# Side-chain substitutions in a nanobody directed at an LpdD-like chaperone-like domain

A helical surface that mixes leucine and methionine with lysine and glutamate poses a double problem: a binder must cover the nonpolar side chains while accommodating the charges between them. Here that surface belongs to an LpdD-like chaperone-like domain-containing protein, and the binder is a nanobody. All structures and binding outcomes are model predictions, not assay measurements.

Target sequence: MIVVEEGRYGVFLKHIKVGDDLVVIIGGGEKEHIGSVSLMDGKLKTINRDNHKDYVISEYAAKLIYEKIKKPVLVICGIHIDNAKKEEIDILVNNAKKCIELFLMKGGEL

Starting nanobody: DVQLQASGGGSVQAGGSLRLSCVASQNNISKYIMGWYRQVPGSQRERVALIYGDATLYAGSVEGRFTISRDNAKNSIYLQMNNLKPEDSAVYYCRAFNYREYWGQGTQVTVSS

Predicted starting complex, target first:
Amino acid sequence: MIVVEEGRYGVFLKHIKVGDDLVVIIGGGEKEHIGSVSLMDGKLKTINRDNHKDYVISEYAAKLIYEKIKKPVLVICGIHIDNAKKEEIDILVNNAKKCIELFLMKGGEL
Amino acid sequence: DVQLQASGGGSVQAGGSLRLSCVASQNNISKYIMGWYRQVPGSQRERVALIYGDATLYAGSVEGRFTISRDNAKNSIYLQMNNLKPEDSAVYYCRAFNYREYWGQGTQVTVSS
């Protein structure tokens, strides 16, 4: 598990192998949840709930991880702070991107 | 805040080589994920290479041809670009990333057939 920051702005990344395919879970803020789900298998498909920023993260991660592993990847993203200000959202988005980049740079636990 | 100065771009024929340099205003660049991005007009910037500690990450289109490196004493990163192709033509940007992204001014690379 990769963790960037702690507490209110903390973001974590977990992964699970499903055969040769990968499930990645990105969560954080005050309470993680399921905000968006992106599947990349050569084409990108995304299901959004009510949080516009989660799909930015899940799509970024799905594309980036797929480019590296060349296998289907499902990304679940759910980062939540109640009544988040724009600055707080930007911090969380950047922390999530750092988690994804570190995951790929460390070779992941693939 | 980090200020970044990229250099080393130019024109080269296909198959040629170039070396890009990026100097950071802050010492201790080791705390940042450093990297190179590129952009052609009308497209979004795309990641080319990242470096953090001993770890590196390359875009598939450049893997095996490009090498990112770091010199902490000179507060610099480099991109060695070998076997250049016309599709490598772009403006190349240096990035330093921790909890914020800091971008340098671009340097133009032009690869002719």
């Amino acid at each position: 598990m990769i963790v960037v920051e702690e507490g209110r702005y903390g973001v974590f990344l977990k992964h699970i192998k499903v055969g040769d395919d990968l499930v990645v879970i990105i969560g954080g803020g005050e309470k993680e949840h399921i905000g968006s789900v992106s599947l990349m298998d050569g084409k990108l498909k995304t299901i959004n709930r009510d949080n516009h920023k989660d799909y930015v993260i899940s799509e970024y991660a799905a594309k980036l991880i797929y480019e590296k592993i060349k296998k289907p990847v499902l990304v679940i993203c759910g980062i939540h702070i109640d009544n988040a200000k724009k600055e707080e959202i930007d911090i969380l988005v950047n922390n999530a991107k750092k988690c994804i980049e570190l995951f790929l740079m460390k070779g992941g636990e693939l | 805040d980090v200020q970044l100065q990229a250099s080393g771009g130019g024109s080269v024929q296909a198959g040629g080589s170039l070396r890009l340099s990026c100097v950071a205003s802050q010492n201790n660049i080791s705390k940042y994920i450093m990297g190179w991005y590129r952009q052609v007009p009308g497209s979004q910037r795309e990641r080319v290479a990242l470096i953090y500690g001993d770890a590196t990450l390359y875009a598939g289109s450049v893997e095996g041809r490009f090498t990112i490196s770091r010199d902490n004493a000179k507060n610099s990163i480099y991109l060695q670009m070998n076997n250049l192709k016309p599709e490598d033509s772009a403006v190349y940007y240096c990035r330093a990333f921790n909890y914020r992204e800091y971008w340098g001014q671009g340097t133009q690379v032009t690869v002719s057939s």

Numbering is sequential along each chain rather than by an antibody scheme. Substitutions are always in the binder, and each variant is compared with its parent sequence, the best design up to that point.

## 1. A55V and Y99S

In the starting binder, A55 in CDR2 rests against target M105, and Y99 in CDR3 forms a backbone hydrogen bond with target N94. With A55V and Y99S, the predicted outcome for binding is a large decline. No reliable pose emerges, so the effects of the branched valine and the lost ring cannot be separated.

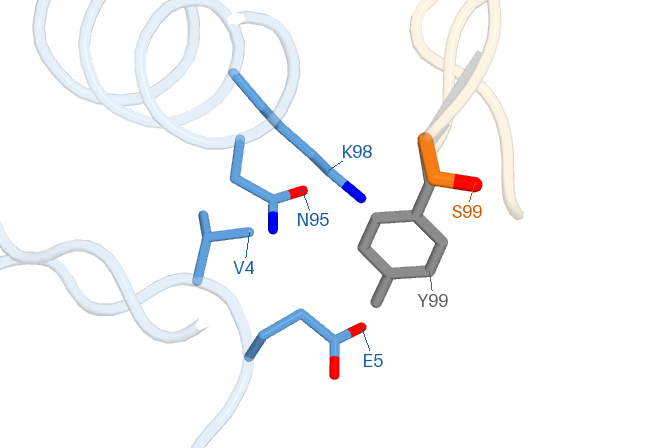
Y99S near target V4, E5, N95 and K98, with the old side chain gray, the new one orange and target residues blue. Dashes in these pictures mark polar contacts in a single prediction; a bond that most other predictions lack is treated as absent in the text.

## 2. Y52R

Y52R replaces a CDR2 ring that lies against target L102 and M105. It is likely an improvement, and is carried forward. R52 keeps only the M105 contact, and the pose shifts: binder Y37 gains a hydrogen bond to target E101 and binder L57 reaches target L64, although binder R47 loses its salt bridge with target E67. The benefit may come from this reseating.

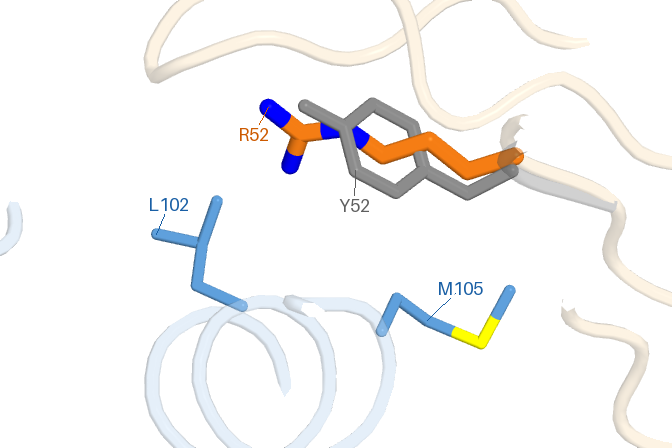
Y52R beside target L102 and M105.

## 3. F97W

Binder F97, in CDR3, sits against target K98 and L102. If F97W is introduced, binding is predicted to weaken greatly. The complex cannot be modelled with confidence, perhaps because the indole fits poorly in a space suited to a phenyl ring.

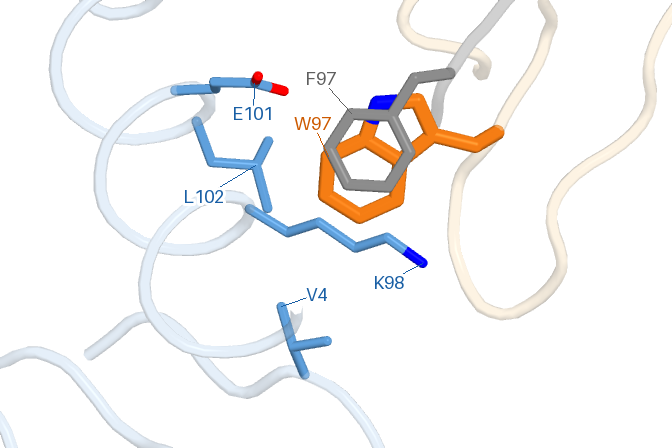
F97W among target V4, K98, E101 and L102.

## 4. F97Y

F97Y adds a single hydroxyl to the ring that contacts target K98 and L102. The variant looks, in the model, like a far worse binder than the parent sequence. Again no pose is well defined, which suggests little tolerance for extra size or polarity here.

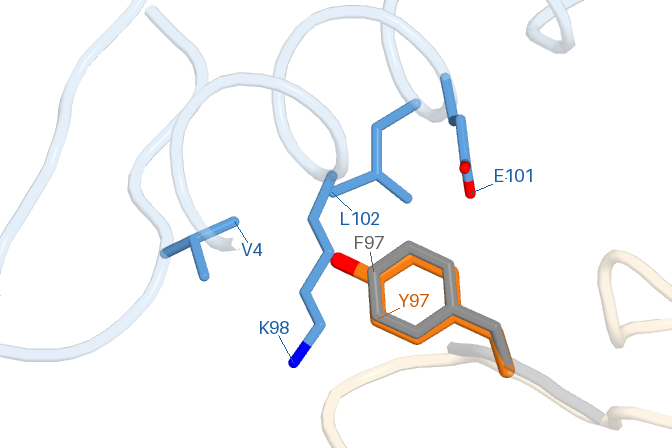
F97Y among target V4, K98, E101 and L102.

## 5. I51L and F97Y

I51L alters a CDR2 residue that only grazes target M105, while F97Y again modifies the ring on target K98 and L102. The computed outcome is a steep decline, with no dependable pose. Since F97Y alone does the same, this shows only that I51L does not rescue it.

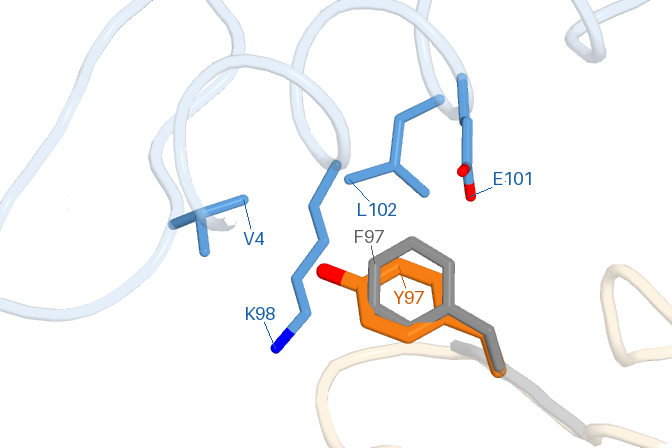
F97Y with target K98, E101 and L102.

## 6. I51Y and R95I

Binder I51 lies at the fringe of target M105, and R95 in CDR3 forms a salt bridge with target E101. Combining I51Y with R95I is likely a major setback. The binder finds no convincing placement. Isoleucine cannot pair with a carboxylate, a plausible cause, though the bulky tyrosine may also contribute.

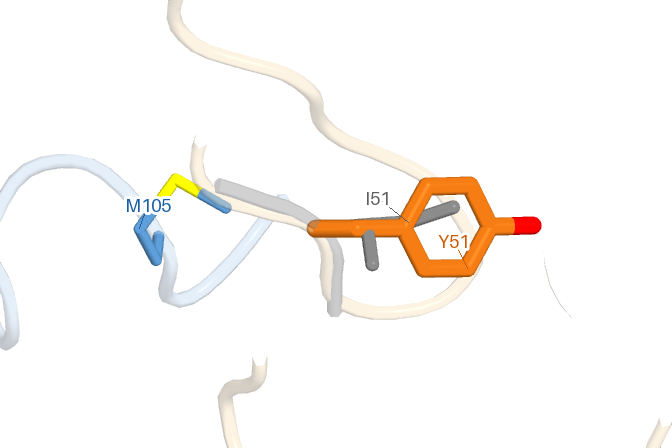
I51Y near target M105.

## 7. A55W

Binder A55 now makes only glancing contact with target K68 and M105. With A55W, binding is expected to weaken sharply. No trustworthy pose remains, and a large, rigid ring may be hard to accommodate at this edge.

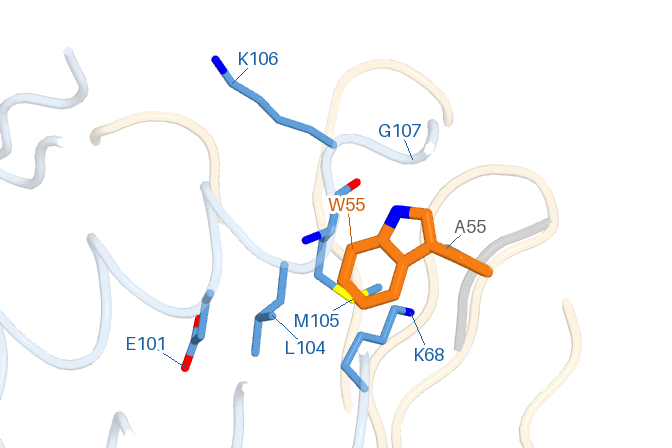
A55W near target K68, L104, M105 and K106.

## 8. I29F and A55E

I29F changes a CDR1 residue with no consistent target contact, and A55E changes the alanine skirting target K68 and M105. The variant is modelled as a worse binder than the parent sequence. F29 makes no consistent contact either, while E55 lies against target M105 and K106. The pose shifts, restoring the bridge from binder R47 to target E67 but breaking the bond from binder Y37 to target E101, which may outweigh the new contacts.

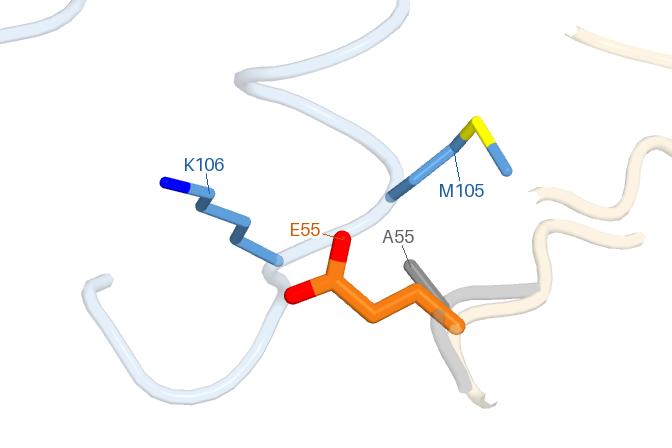
A55E beside target M105 and K106.

## 9. N98D and E101D

In CDR3, N98 has no regular target partner, and binder E101 forms a salt bridge with target K98. With N98D and E101D, the predicted outcome is an improvement, and both are carried forward. D101 keeps the bridge, and D98 adds a backbone hydrogen bond to the same lysine. Elsewhere, binder R52 bonds to the backbone of target M105, and binder I33 and R47 reach target K106 and L64, respectively. Extra negative charge near the lysine plausibly helps, but neither substitution is isolated.

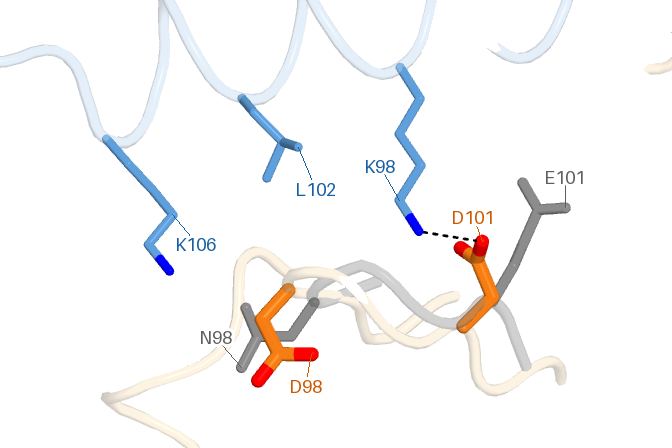
N98D and E101D near target K98, L102 and K106.

## 10. L57I and D101E

Binder L57, in CDR2, spans target L64 and M105, and binder D101 pairs with target K98. L57I with the reversion D101E is likely a large setback. The salt bridge survives, but I57 trades target L64 for L104, and the contacts just gained by binder I33, R47 and R52 disappear. Either the altered branching or the longer acid could disturb the fit.

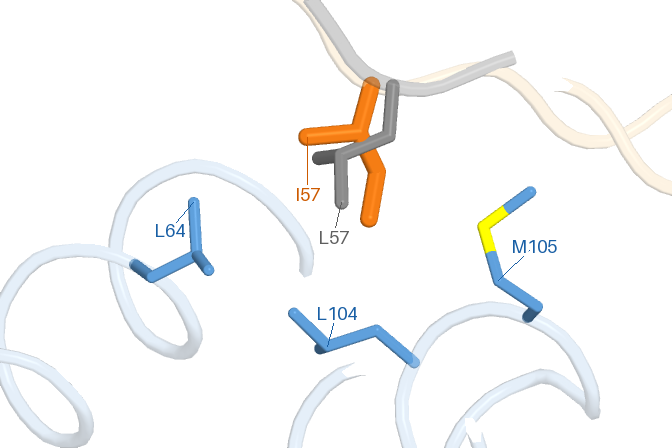
L57I beside target L64, L104 and M105.

## 11. R95V and F97I

Binder R95 pairs with target E101, close to the like charge of target K98, while binder F97 touches both and target L102. If R95V and F97I are introduced, predicted binding weakens severely. No credible pose is found, probably because a salt bridge and a broad ring are removed together.

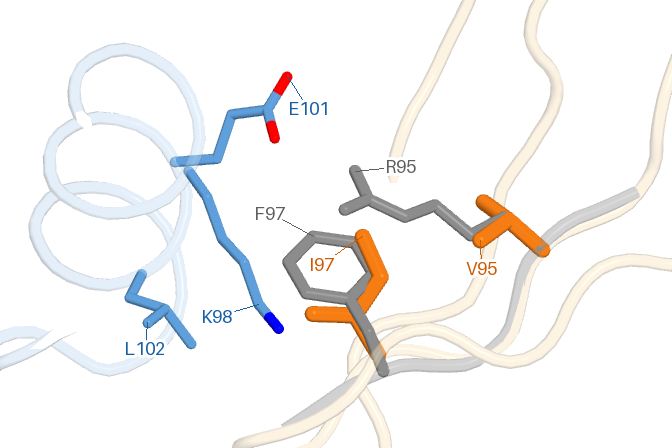
R95V and F97I near target K98, E101 and L102.

## 12. L50I and R52G

In CDR2, L50 contacts target E101 and M105, while R52 lies along target M105 and K106 and bonds to the methionine's backbone. The variant carrying L50I and R52G is predicted to bind less well than the parent sequence. I50 keeps both partners, but G52 scarcely reaches the methionine, and binder L57 loses it. The missing arginine side chain is the likelier cause, though it is not tested alone.

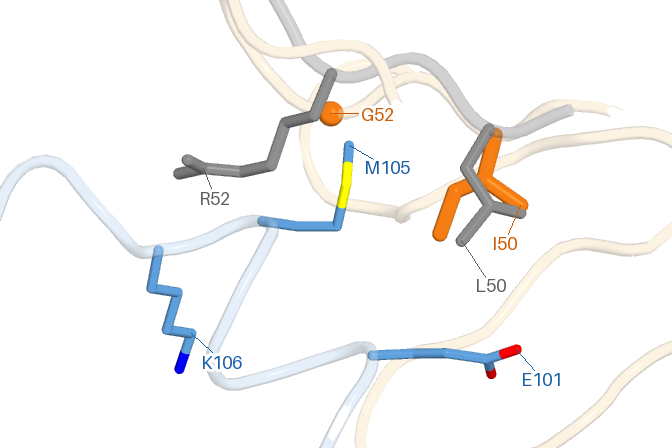
L50I and R52G beside target E101, M105 and K106.

## 13. F97S and Y99H

Binder F97 covers target K98, E101 and L102, and binder Y99 touches that leucine and makes a backbone hydrogen bond with the lysine. With F97S and Y99H, the computed outcome is a large decline. In a shifted pose, S97 hydrogen-bonds to target K98, while H99 keeps the backbone bond and meets target E5. A polar contact apparently cannot replace the lost nonpolar packing.

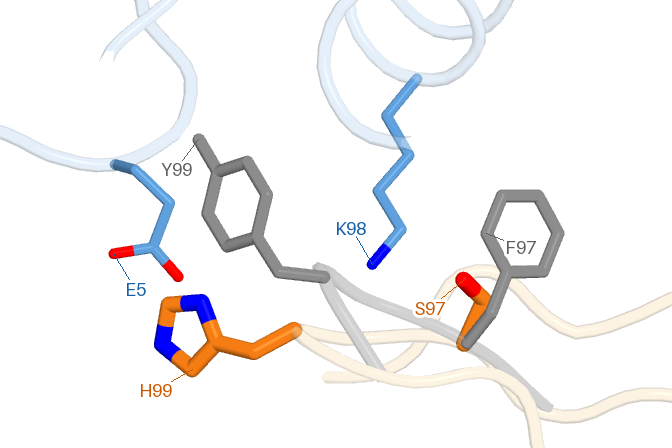
F97S and Y99H near target E5 and K98.

## 14. I33L

I33L alters a CDR1 residue nestled against target L102, M105 and K106. It is likely a severe setback, leaving the pose uncertain. Because the two side chains are isomers, shape is the probable issue: this position may need branching at the β-carbon.

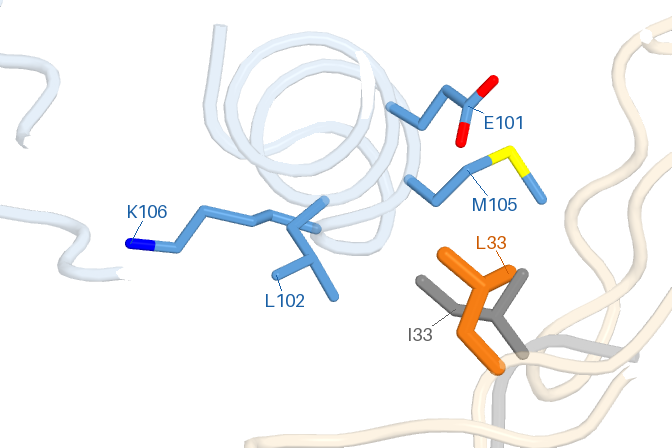
I33L among target E101, L102, M105 and K106.

## 15. A55K and Y99K

Binder A55 just brushes target M105, and binder Y99 combines contact with target L102 and a backbone bond with target K98. If A55K and Y99K are introduced, binding is predicted to improve, and both are carried forward. K55 lies against target M105, where its flexible chain may supply nonpolar cover. K99 gives up the leucine contact but keeps the backbone bond, which needs no ring. The credit cannot be divided.

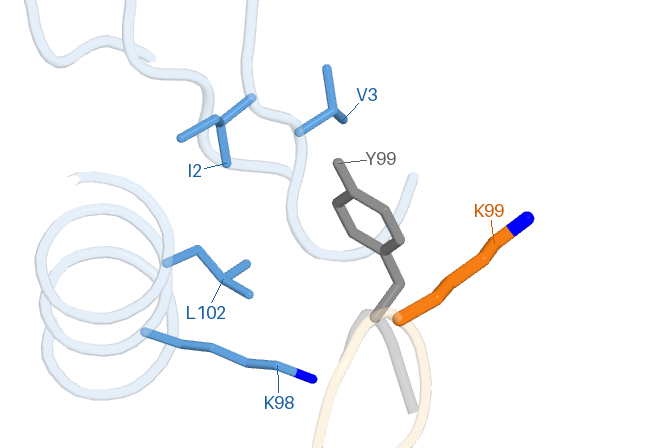
Y99K near target I2, V3, K98 and L102.

## 16. I33V and R52K

Binder I33 contacts target L102, M105 and K106. Binder R52 touches the last two, bonding to the methionine's backbone despite the lysine's nearby positive charge. The variant with I33V and R52K looks, by prediction, neither better nor worse, so the parent sequence stays. V33 loses the leucine contact and K52 the hydrogen bond, while binder R47 gains a salt bridge with target E101. Valine's β-branch and lysine's length may preserve enough packing.

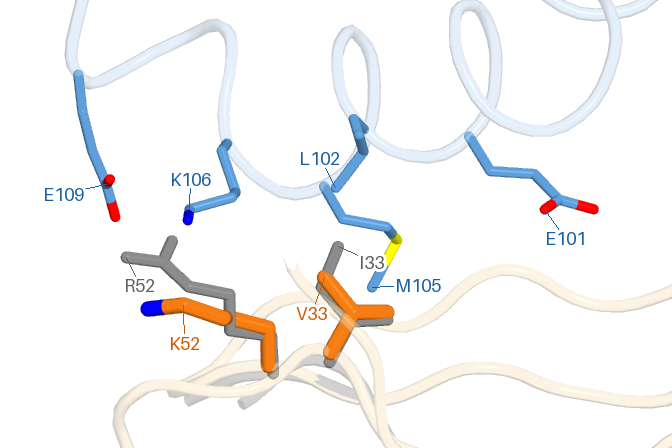
I33V and R52K near target L102, M105 and K106.

## 17. N28I and R52K

N28I changes a CDR1 residue without a stable target contact, and R52K replaces the arginine on target M105 and K106. Predicted binding is essentially unchanged, and the parent sequence is kept. I28 has no stable partner either, and K52 retains only target K106, suggesting that the arginine's hydrogen bond is dispensable.

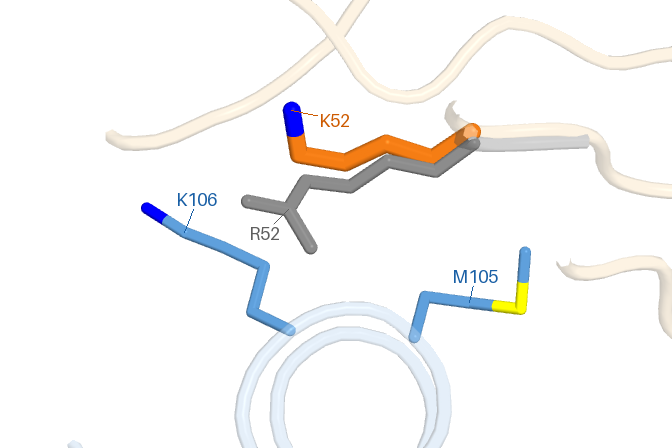
R52K beside target M105 and K106.

## Final design and target preferences

The best design is variant 15, carrying Y52R, A55K, N98D, Y99K and E101D. It has a confidently modelled interface and is predicted to bind far better than the starting nanobody.

Final sequence: DVQLQASGGGSVQAGGSLRLSCVASQNNISKYIMGWYRQVPGSQRERVALIRGDKTLYAGSVEGRFTISRDNAKNSIYLQMNNLKPEDSAVYYCRAFDKRDYWGQGTQVTVSS

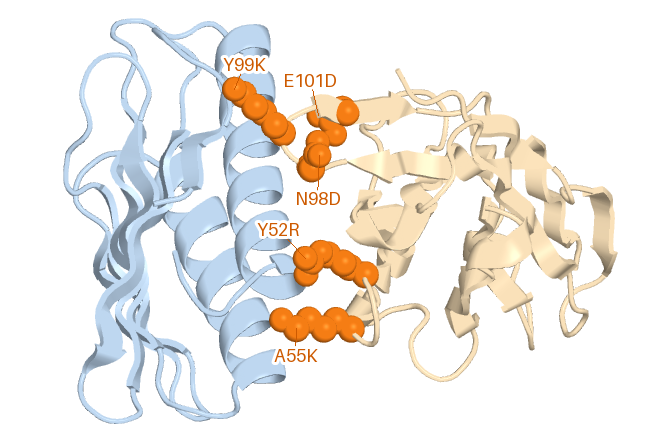
The final complex, with the target pale blue, the binder pale orange and the substituted side chains as orange spheres.

The predictions favor close nonpolar cover of target L102 and M105, supplied by binder I33, L50, L57 and F97. Position 33 appears to need a β-branched residue, and position 97 accepts none of the tested alternatives to phenylalanine. At the rim of this patch, long basic side chains suit binder positions 52 and 55.

The predictions also favor partners for the neighboring charges: binder R95 and Y37 for target E101, and binder D101, supported by backbone bonds at binder positions 98 and 99, for target K98. They argue against tryptophan at binder position 55 and leucine at 33 and, less directly because the substitutions are paired, against glycine at 52 or a nonpolar residue at 95.